Researcher: Protein surfaces mix oily side chains with charged ones. How does a binder cover the first kind without stranding the second away from water? Our target is the probable chromosome-partitioning protein ParB from Listeria, possibly just one domain of it.

The target sequence is MTLPDEVQDMLRDGSLSVGHSRALLGLKVKKNILPLAKKTVNEGLTVRQLEKIVTDTNEFVSRETIKPKKVPAYIRESEDQLRSKFGTAVNIKRKDKKGKIEIEFLSDEDLNRILDILDIDLD

The starting minibinder, 94 residues long, is DDGYSAAIDFKYKILYIKDKEGNFAMLDVPDKEAADMFSKYLKGEVYINKLPLKVVKLILKFLKEQYKKNPDDKDILKIIKKIEKYLEEEEKNQ

A model of the two together, with the target as the first chain:
């Protein structure tokens, strides 16, 4: 298992360390070695940062992708309008003719803001 | 089949896309505004057909930009073509 020639040149000129090269060799999808090496040099990523990126990349590649059902355009537009209105993540979950509207809040202040938009008065 | 999913690493501004056929793209997202938008909609791994069409179009924009920089990446080209077909189908449903 060998590194691309360009990555080897980065090792020779000192742009990458041996620790970086070991992390890069851990990528399951080998075509990404060169782009990630370039990102590492350009952004000055540490070995620990690169190791985390490699681990996360491999986990994403390994996860099973389940084919979701096609979602009508009016549902997507409704989600967009709701996201714009609340300034948060909104998901419409549908099962047959039933469903949920999920509005995410990231703090108590965020929740209070959402409740104010909905004109809900808490005593 | 249209089983694509996406996720974003906001800290490092990396967008990940894959399909069931093993096509995989790792995209640099240098635009902070775009990365912020992706972080709002990509809470964990999200399937492409659950995203607003405007977000899917933004993903396509970054795929095309990355392909211009790395035209040897056949996986990116395949993903671009499949997303373009998906968007064309969604226009027919409107």
């Amino acid at each position: 298992m060998t590194l691309p020639d360009e990555v080897q040149d980065m090792l020779r000129d000192g742009s990458l360390s041996v620790g970086h090269s070991r992390a890069l060799l851990g990528l399951k999808v080998k075509k990404n070695i060169l782009p990630l090496a370039k990102k590492t040099v350009n952004e000055g990523l540490t070995v620990r940062q690169l190791e985390k990126i490699v681990t996360d990349t491999n986990e994403f590649v390994s996860r099973e992708t389940i084919k979701p059902k096609k979602v009508p355009a009016y549902i997507r537009e409704s989600e967009d309008q709701l996201r714009s209105k609340f300034g948060t993540a909104v998901n419409i979950k549908r099962k047959d003719k039933k469903g949920k509207i999920e509005i995410e809040f990231l703090s108590d202040e965020d929740l209070n803001r959402i409740l104010d938009i909905l004109d809900i008065d808490l005593d | 089949d249209d089983g694509y999913s996406a996720a974003i690493d906001f800290k490092y501004k990396i967008l990940y896309i894959k399909d069931k056929e093993g096509n995989f793209a790792m995209l640099d997202v240098p635009d902070k505004e775009a990365a912020d938008m992706f972080s709002k909609y990509l809470k964990g791994e999200v399937y492409i057909n659950k995203l607003p069409l405007k977000v899917v179009k933004l993903i396509l924009k970054f795929l095309k930009e990355q392909y211009k920089k790395n035209p040897d990446d056949k996986d990116i080209l395949k993903i671009i073509k499949k997303i373009e077909k998906y968007l064309e189908e969604e226009e027919k449903n409107q």

Modeller: Every structure and binding effect here is computed from modelled interfaces, not measured. The starting design, our first baseline, has no reliable pose on the target.

Researcher: The first step is I17A+K43R, in the binder's second strand and a loop, with no known contacts for either. Would it tighten or loosen the grip?

Modeller: Loosen it, by prediction. There is still no dependable pose, so contacts cannot explain the result, and neither edit is kept.

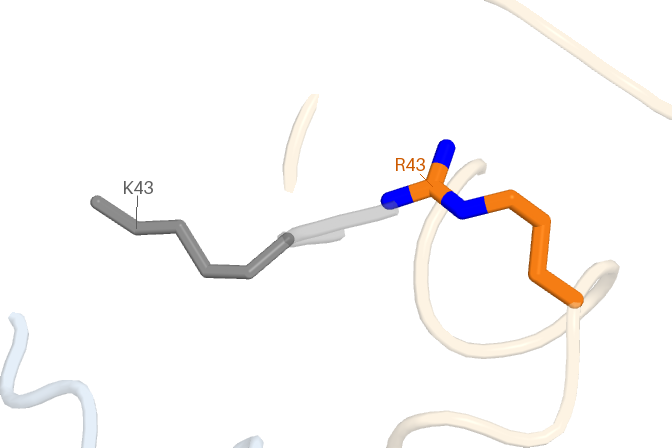
Close-up of K43R, with the old side chain gray and the new one orange; target residues, blue in these views, are too distant to be drawn. Throughout, dashed lines are the polar contacts of just the one model drawn; a bond that most other predictions lack is treated as absent in the text.

Researcher: A7K lengthens the binder's Ala7, in the first strand and likewise without a known partner. True or false: binding changes very little.

Modeller: False; predicted binding improves. A credible pose appears, with Lys7 against the target's Phe60. Lysine's hydrocarbon stem can probably cover a ring that alanine cannot reach. This becomes the baseline.

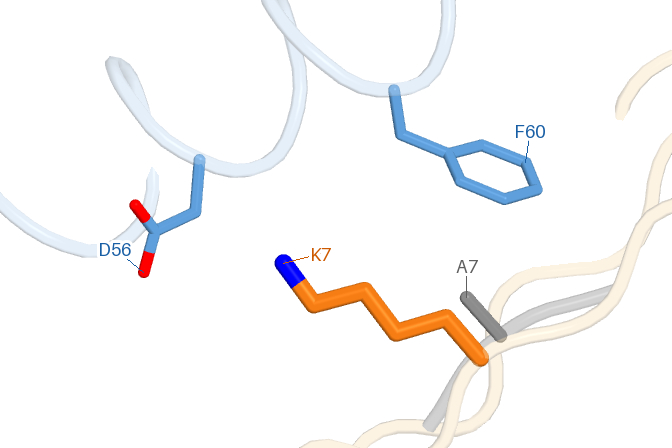
A7K with the target's Asp56 and Phe60.

Researcher: The binder's loop residue Asp73 rests against the target's Lys31 and forms a salt bridge with it. Suppose I say D73E would impair recognition. True?

Modeller: True, in the model, and the pose becomes uncertain again. Glutamate keeps the charge but adds a methylene, so the placement of that charge may matter. Asp73 stays.

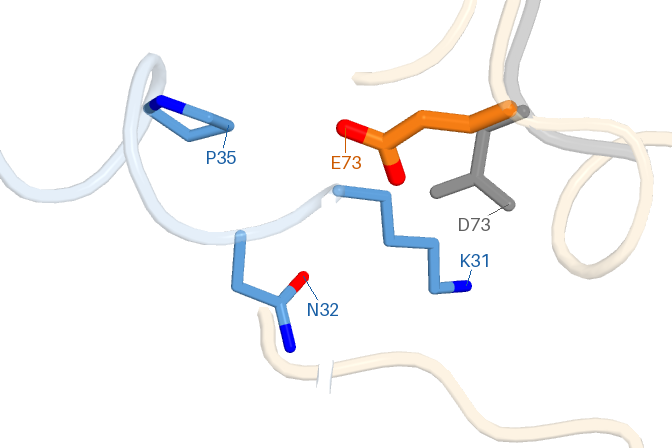
D73E laid onto the earlier pose, with the target's Lys31, Asn32 and Pro35.

Researcher: L42G removes a binder loop side chain that has no lasting target contact. Tighter or looser?

Modeller: Looser, the prediction says. Gly42 grazes the target's Glu104, while the binder's Glu45 gains a salt bridge to target Arg63 and its Tyr47 meets target Ile66. Those gains don't explain a loss; perhaps glycine makes the loop too flexible. We keep leucine.

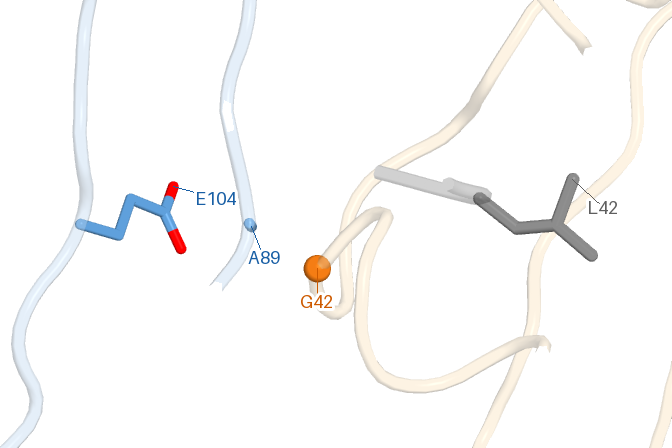
L42G with the target's Ala89 and Glu104.

Researcher: Next is I14W+F24D. In the binder's second strand, Ile14 touches target Lys39 and Ile53. In its third, Phe24 lies against target Val29, Thr57, Phe60 and Val61, with a backbone hydrogen bond to Lys31. Is it true that binding hardly changes?

Modeller: False; computed binding deteriorates sharply, and no reliable pose remains. Aspartate puts a charge on a largely oily patch, and tryptophan may be too bulky for the isoleucine's place. Either could be responsible, and both are discarded.

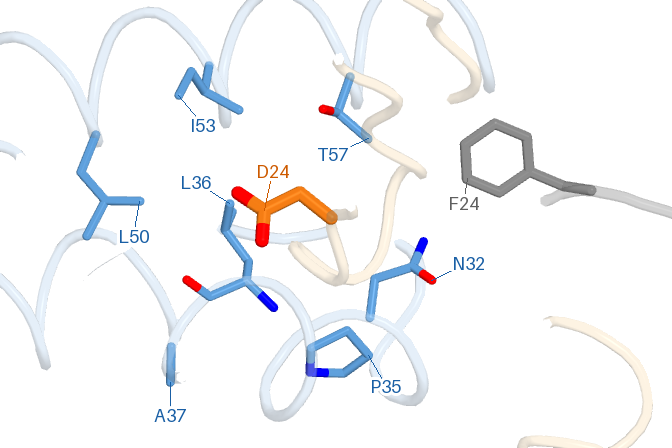
F24D laid onto the earlier pose, with target residues including Pro35, Leu36, Ile53 and Thr57.

Researcher: Y16W+D28F alters the same two strands. The binder's Tyr16 touches target Thr57 and Phe60, hydrogen-bonding to the threonine. Its Asp28 pairs with target Lys39 but sits near Glu43, a like charge. The claim is that recognition would suffer. True?

Modeller: Not true; predicted recognition improves. Trp16 retains those contacts and also reaches target Asp56. Phe28 trades the salt bridge for packing against target Pro35, Leu36 and Lys39. Elsewhere, binder Asp19 and Tyr47 gain hydrogen bonds involving the backbone, to target Thr65 and Lys67 respectively, while binder Met26 leaves Leu36. Broader nonpolar cover and less repulsion plausibly help, though neither edit can be credited alone. Both enter the baseline.

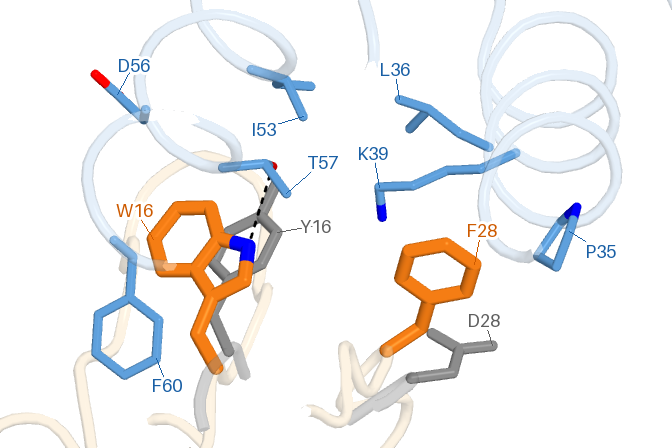
Y16W+D28F with target residues including Pro35, Leu36, Lys39, Asp56, Thr57 and Phe60.

Researcher: D1S changes the binder's first residue, which has no persistent partner. Would the grip tighten or loosen?

Modeller: Neither, likely, going by the prediction. Ser1 also finds no partner, as might be expected of a free end. The binder's Lys18 loses a hydrogen bond to the backbone of target Val61 without evident cost. The baseline stands.

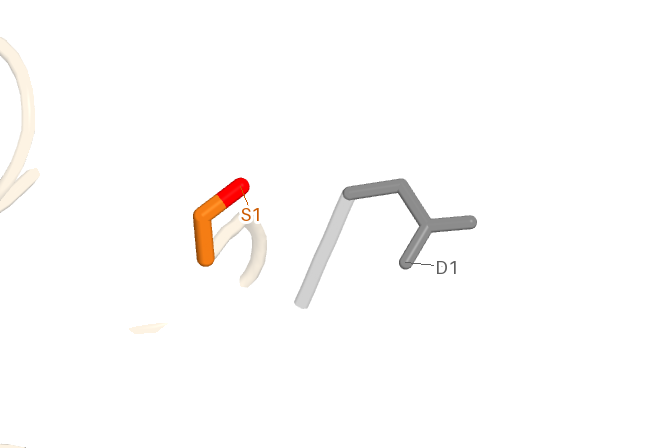
D1S, with no target residue near enough to draw.

Researcher: D73P returns to the binder aspartate that bridges to target Lys31. True or false: it makes little difference.

Modeller: False; modelled binding deteriorates. Pro73 has no stable contact and the pose shifts. Binder Tyr47 moves from target Lys67 to Arg83, and binder Asp19 loses its bond to Thr65. Taken with the glutamate result, this suggests the loop needs both aspartate's charge and its short reach, so it stays.

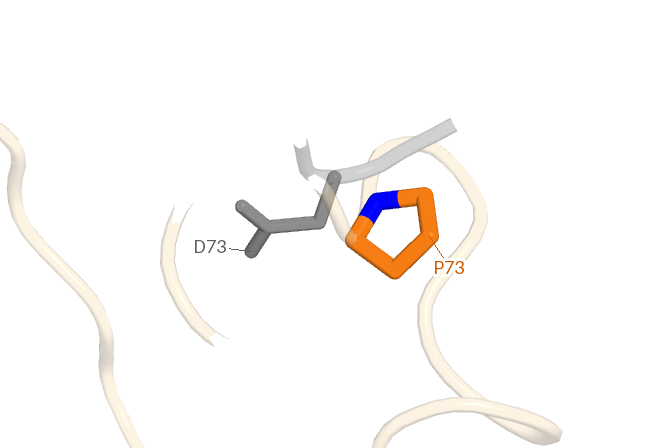
D73P, with no target residue close enough to show.

Researcher: Asp9, in the binder's first strand, sits near a like charge, the target's Asp56. Would it be true to say D9N impairs recognition?

Modeller: Not true; computed recognition stays steady. Asn9 only brushes Asp56, and binder Tyr47 loses its contacts with target Lys67. The repulsion may be mild, or its relief offset by that loss. The edit isn't adopted.

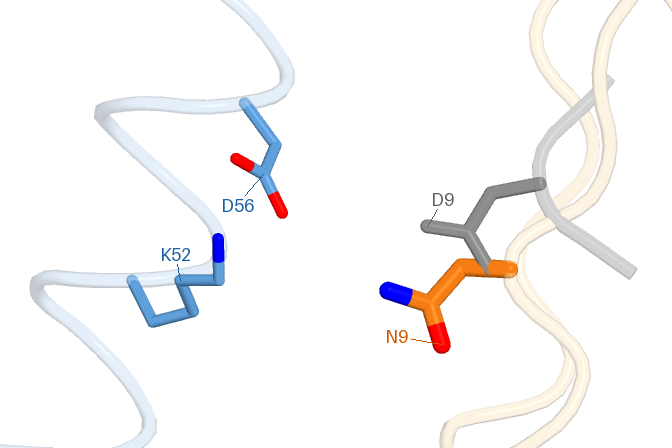
D9N with the target's Lys52 and Asp56.

Researcher: K20S shortens a binder loop lysine that just skims target Thr65. Does the grip tighten or loosen?

Modeller: It is predicted to tighten. Ser20 settles against target Pro68, although binder Asp19 gives up its backbone bond to Thr65. A small, neutral residue probably fits more easily beside this lysine-bearing target loop. This is the new baseline.

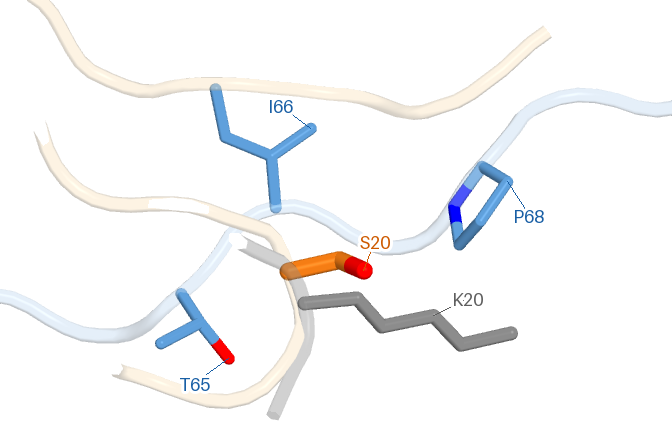
K20S with the target's Thr65, Ile66 and Pro68.

Researcher: S20F puts a ring in place of that serine touching target Pro68. True or false: binding is much the same.

Modeller: False; it deteriorates in the model. Phe20 lies against target Lys67 instead. Serine does better than both lysine and phenylalanine, which suggests that small size matters here, and it is retained.

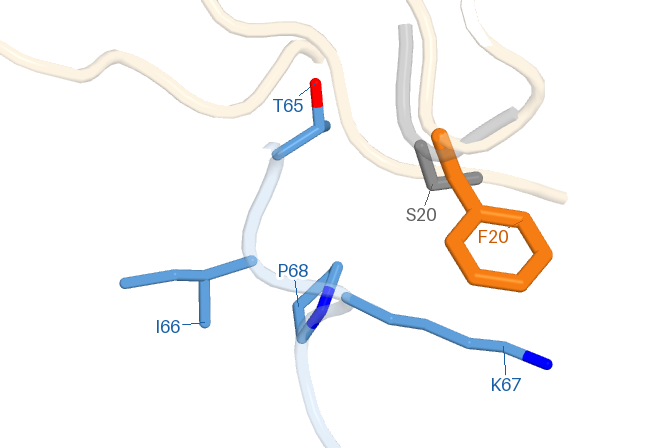
S20F with the target's Thr65, Ile66, Lys67 and Pro68.

Researcher: Now Y12F+V56T. The binder's loop residue Tyr12 touches target Leu45, Gln49 and Ile53, with a backbone hydrogen bond to Lys39. Its Val56, in the second helix, has no regular target contact. I propose that recognition would be impaired. True?

Modeller: True, as predicted. Phe12 keeps the same contacts and Thr56 makes none that last, so the interface offers no explanation. The lost hydroxyl could matter, or threonine could unsettle the binder's helix. Neither edit goes forward.

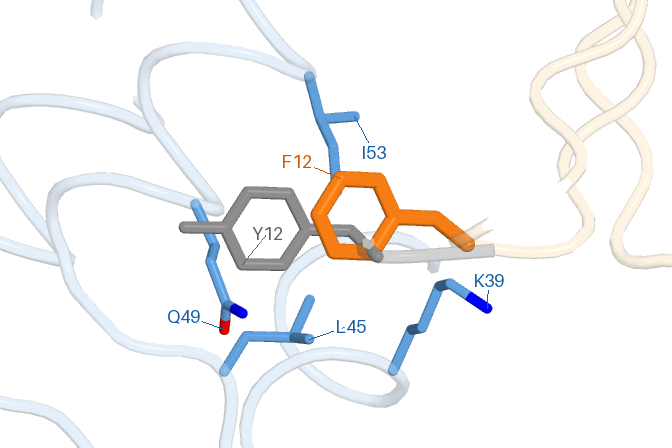
Y12F with the target's Lys39, Leu45, Gln49 and Ile53.

Researcher: Tyr47, in the binder's fourth strand, rests on target Ile66 and Lys69. Would Y47Q strengthen or weaken the hold?

Modeller: Weaken it, the model says. Gln47 still touches Ile66 and hydrogen-bonds to its backbone, but loses Lys69. The new bond apparently cannot replace the ring's broad cover, so tyrosine remains.

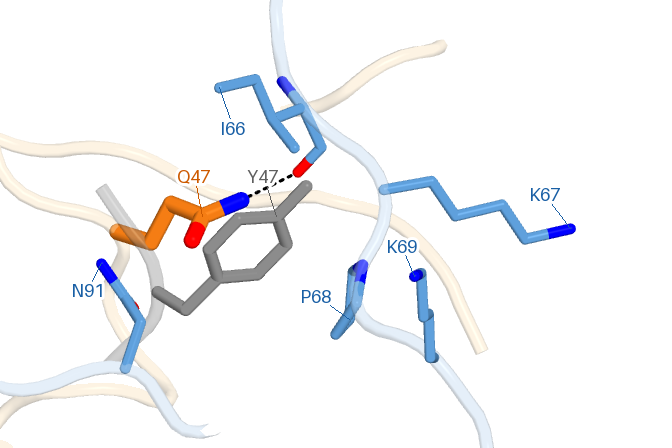
Y47Q with target residues including Ile66, Lys67, Pro68 and Lys69.

Researcher: Asp75, in the binder's third helix, also forms a salt bridge with target Lys31. True or false: D75Q has little effect.

Modeller: False; predicted binding deteriorates. Gln75 hydrogen-bonds to Lys31, and binder Ser20 gains contact with target Lys67. A neutral amide probably holds the lysine less well than a carboxylate does. We keep Asp75.

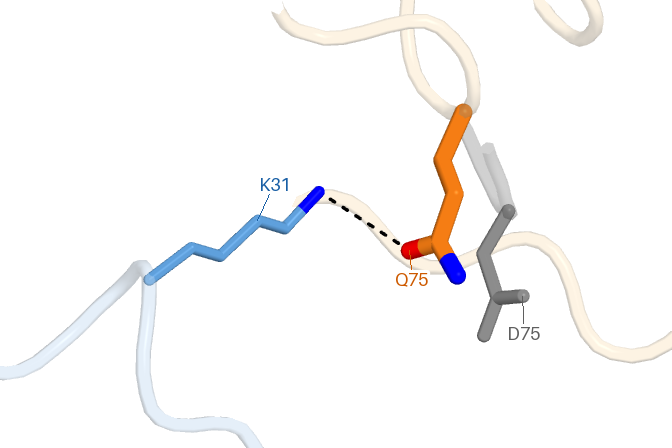
D75Q with the target's Lys31.

Researcher: The binder's Asp19, in the second strand, makes only glancing contact with target Thr65. Say D19F would impair recognition. True?

Modeller: True, and the predicted loss is large. Phe19 finds no steady partner, the pose shifts, and binder Lys18 gains contact with target Val61. So faint an original contact hardly explains this; aspartate may help shape the adjoining binder loop. It stays.

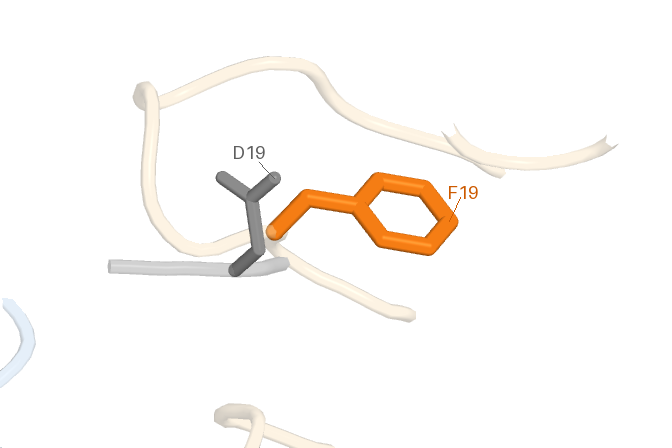
D19F, with no target residue within drawing range.

Researcher: Its strand neighbour Lys18 hydrogen-bonds to the backbone of target Phe60, Val61 and Arg63, and lies against Phe60 and Thr65. Would K18Q tighten or loosen the grip?

Modeller: Neither, likely; computed binding is about level. Gln18 loses those bonds and touches target Phe60 and Glu64. The pose shifts, and binder Ser5 now packs against Glu64 and hydrogen-bonds to it, which may compensate. The baseline is unchanged.

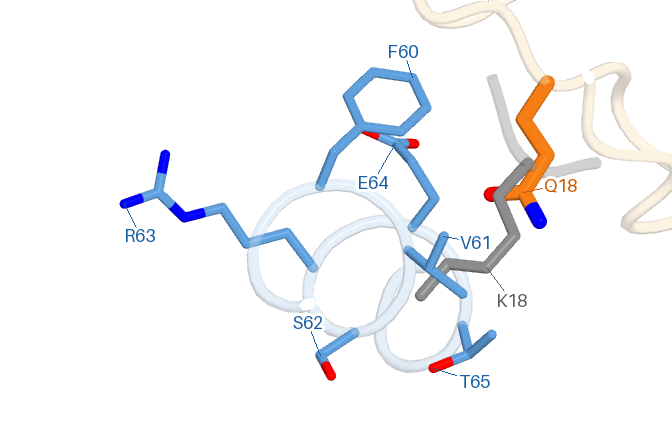
K18Q with the target's stretch from Phe60 to Thr65.

Researcher: Which design comes out best overall?

Modeller: The one carrying A7K+Y16W+K20S+D28F. It is predicted to bind far better than the start, with a confidently modelled interface.

Its sequence is DDGYSAKIDFKYKILWIKDSEGNFAMLFVPDKEAADMFSKYLKGEVYINKLPLKVVKLILKFLKEQYKKNPDDKDILKIIKKIEKYLEEEEKNQ

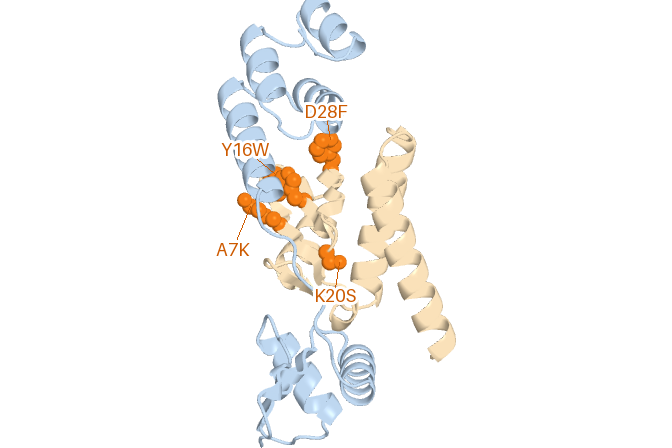
The final complex, with the target pale blue, the binder pale orange and the side chains changed from the start as orange spheres.

Researcher: What does this target want from a binder?

Modeller: The predictions favor broad nonpolar cover of its helical surface, supplied mainly by the binder's strands. Binder Lys7, Trp16 and Phe24 gather around target Phe60, binder Tyr12 and Ile14 cover Ile53, and binder Phe28 covers Pro35, Leu36 and Lys39. Of these, only position 7 was changed alone, so the evidence for the others is less direct.

Around that core, they favor aspartates at binder positions 73 and 75 for the target's Lys31. Along the target loop from Ile66 to Lys69, they favor a small residue at binder position 20 and an aromatic ring at 47. Positions 1, 9 and 18 tolerate the neutral polar replacements tried.

The predictions argue against lengthening or removing the acids that hold Lys31, against bulk at 20, and probably against charge at 24. They also discourage assuming that a residue with little target contact is free to change, as the binder's Asp19 and Leu42 both appear to matter.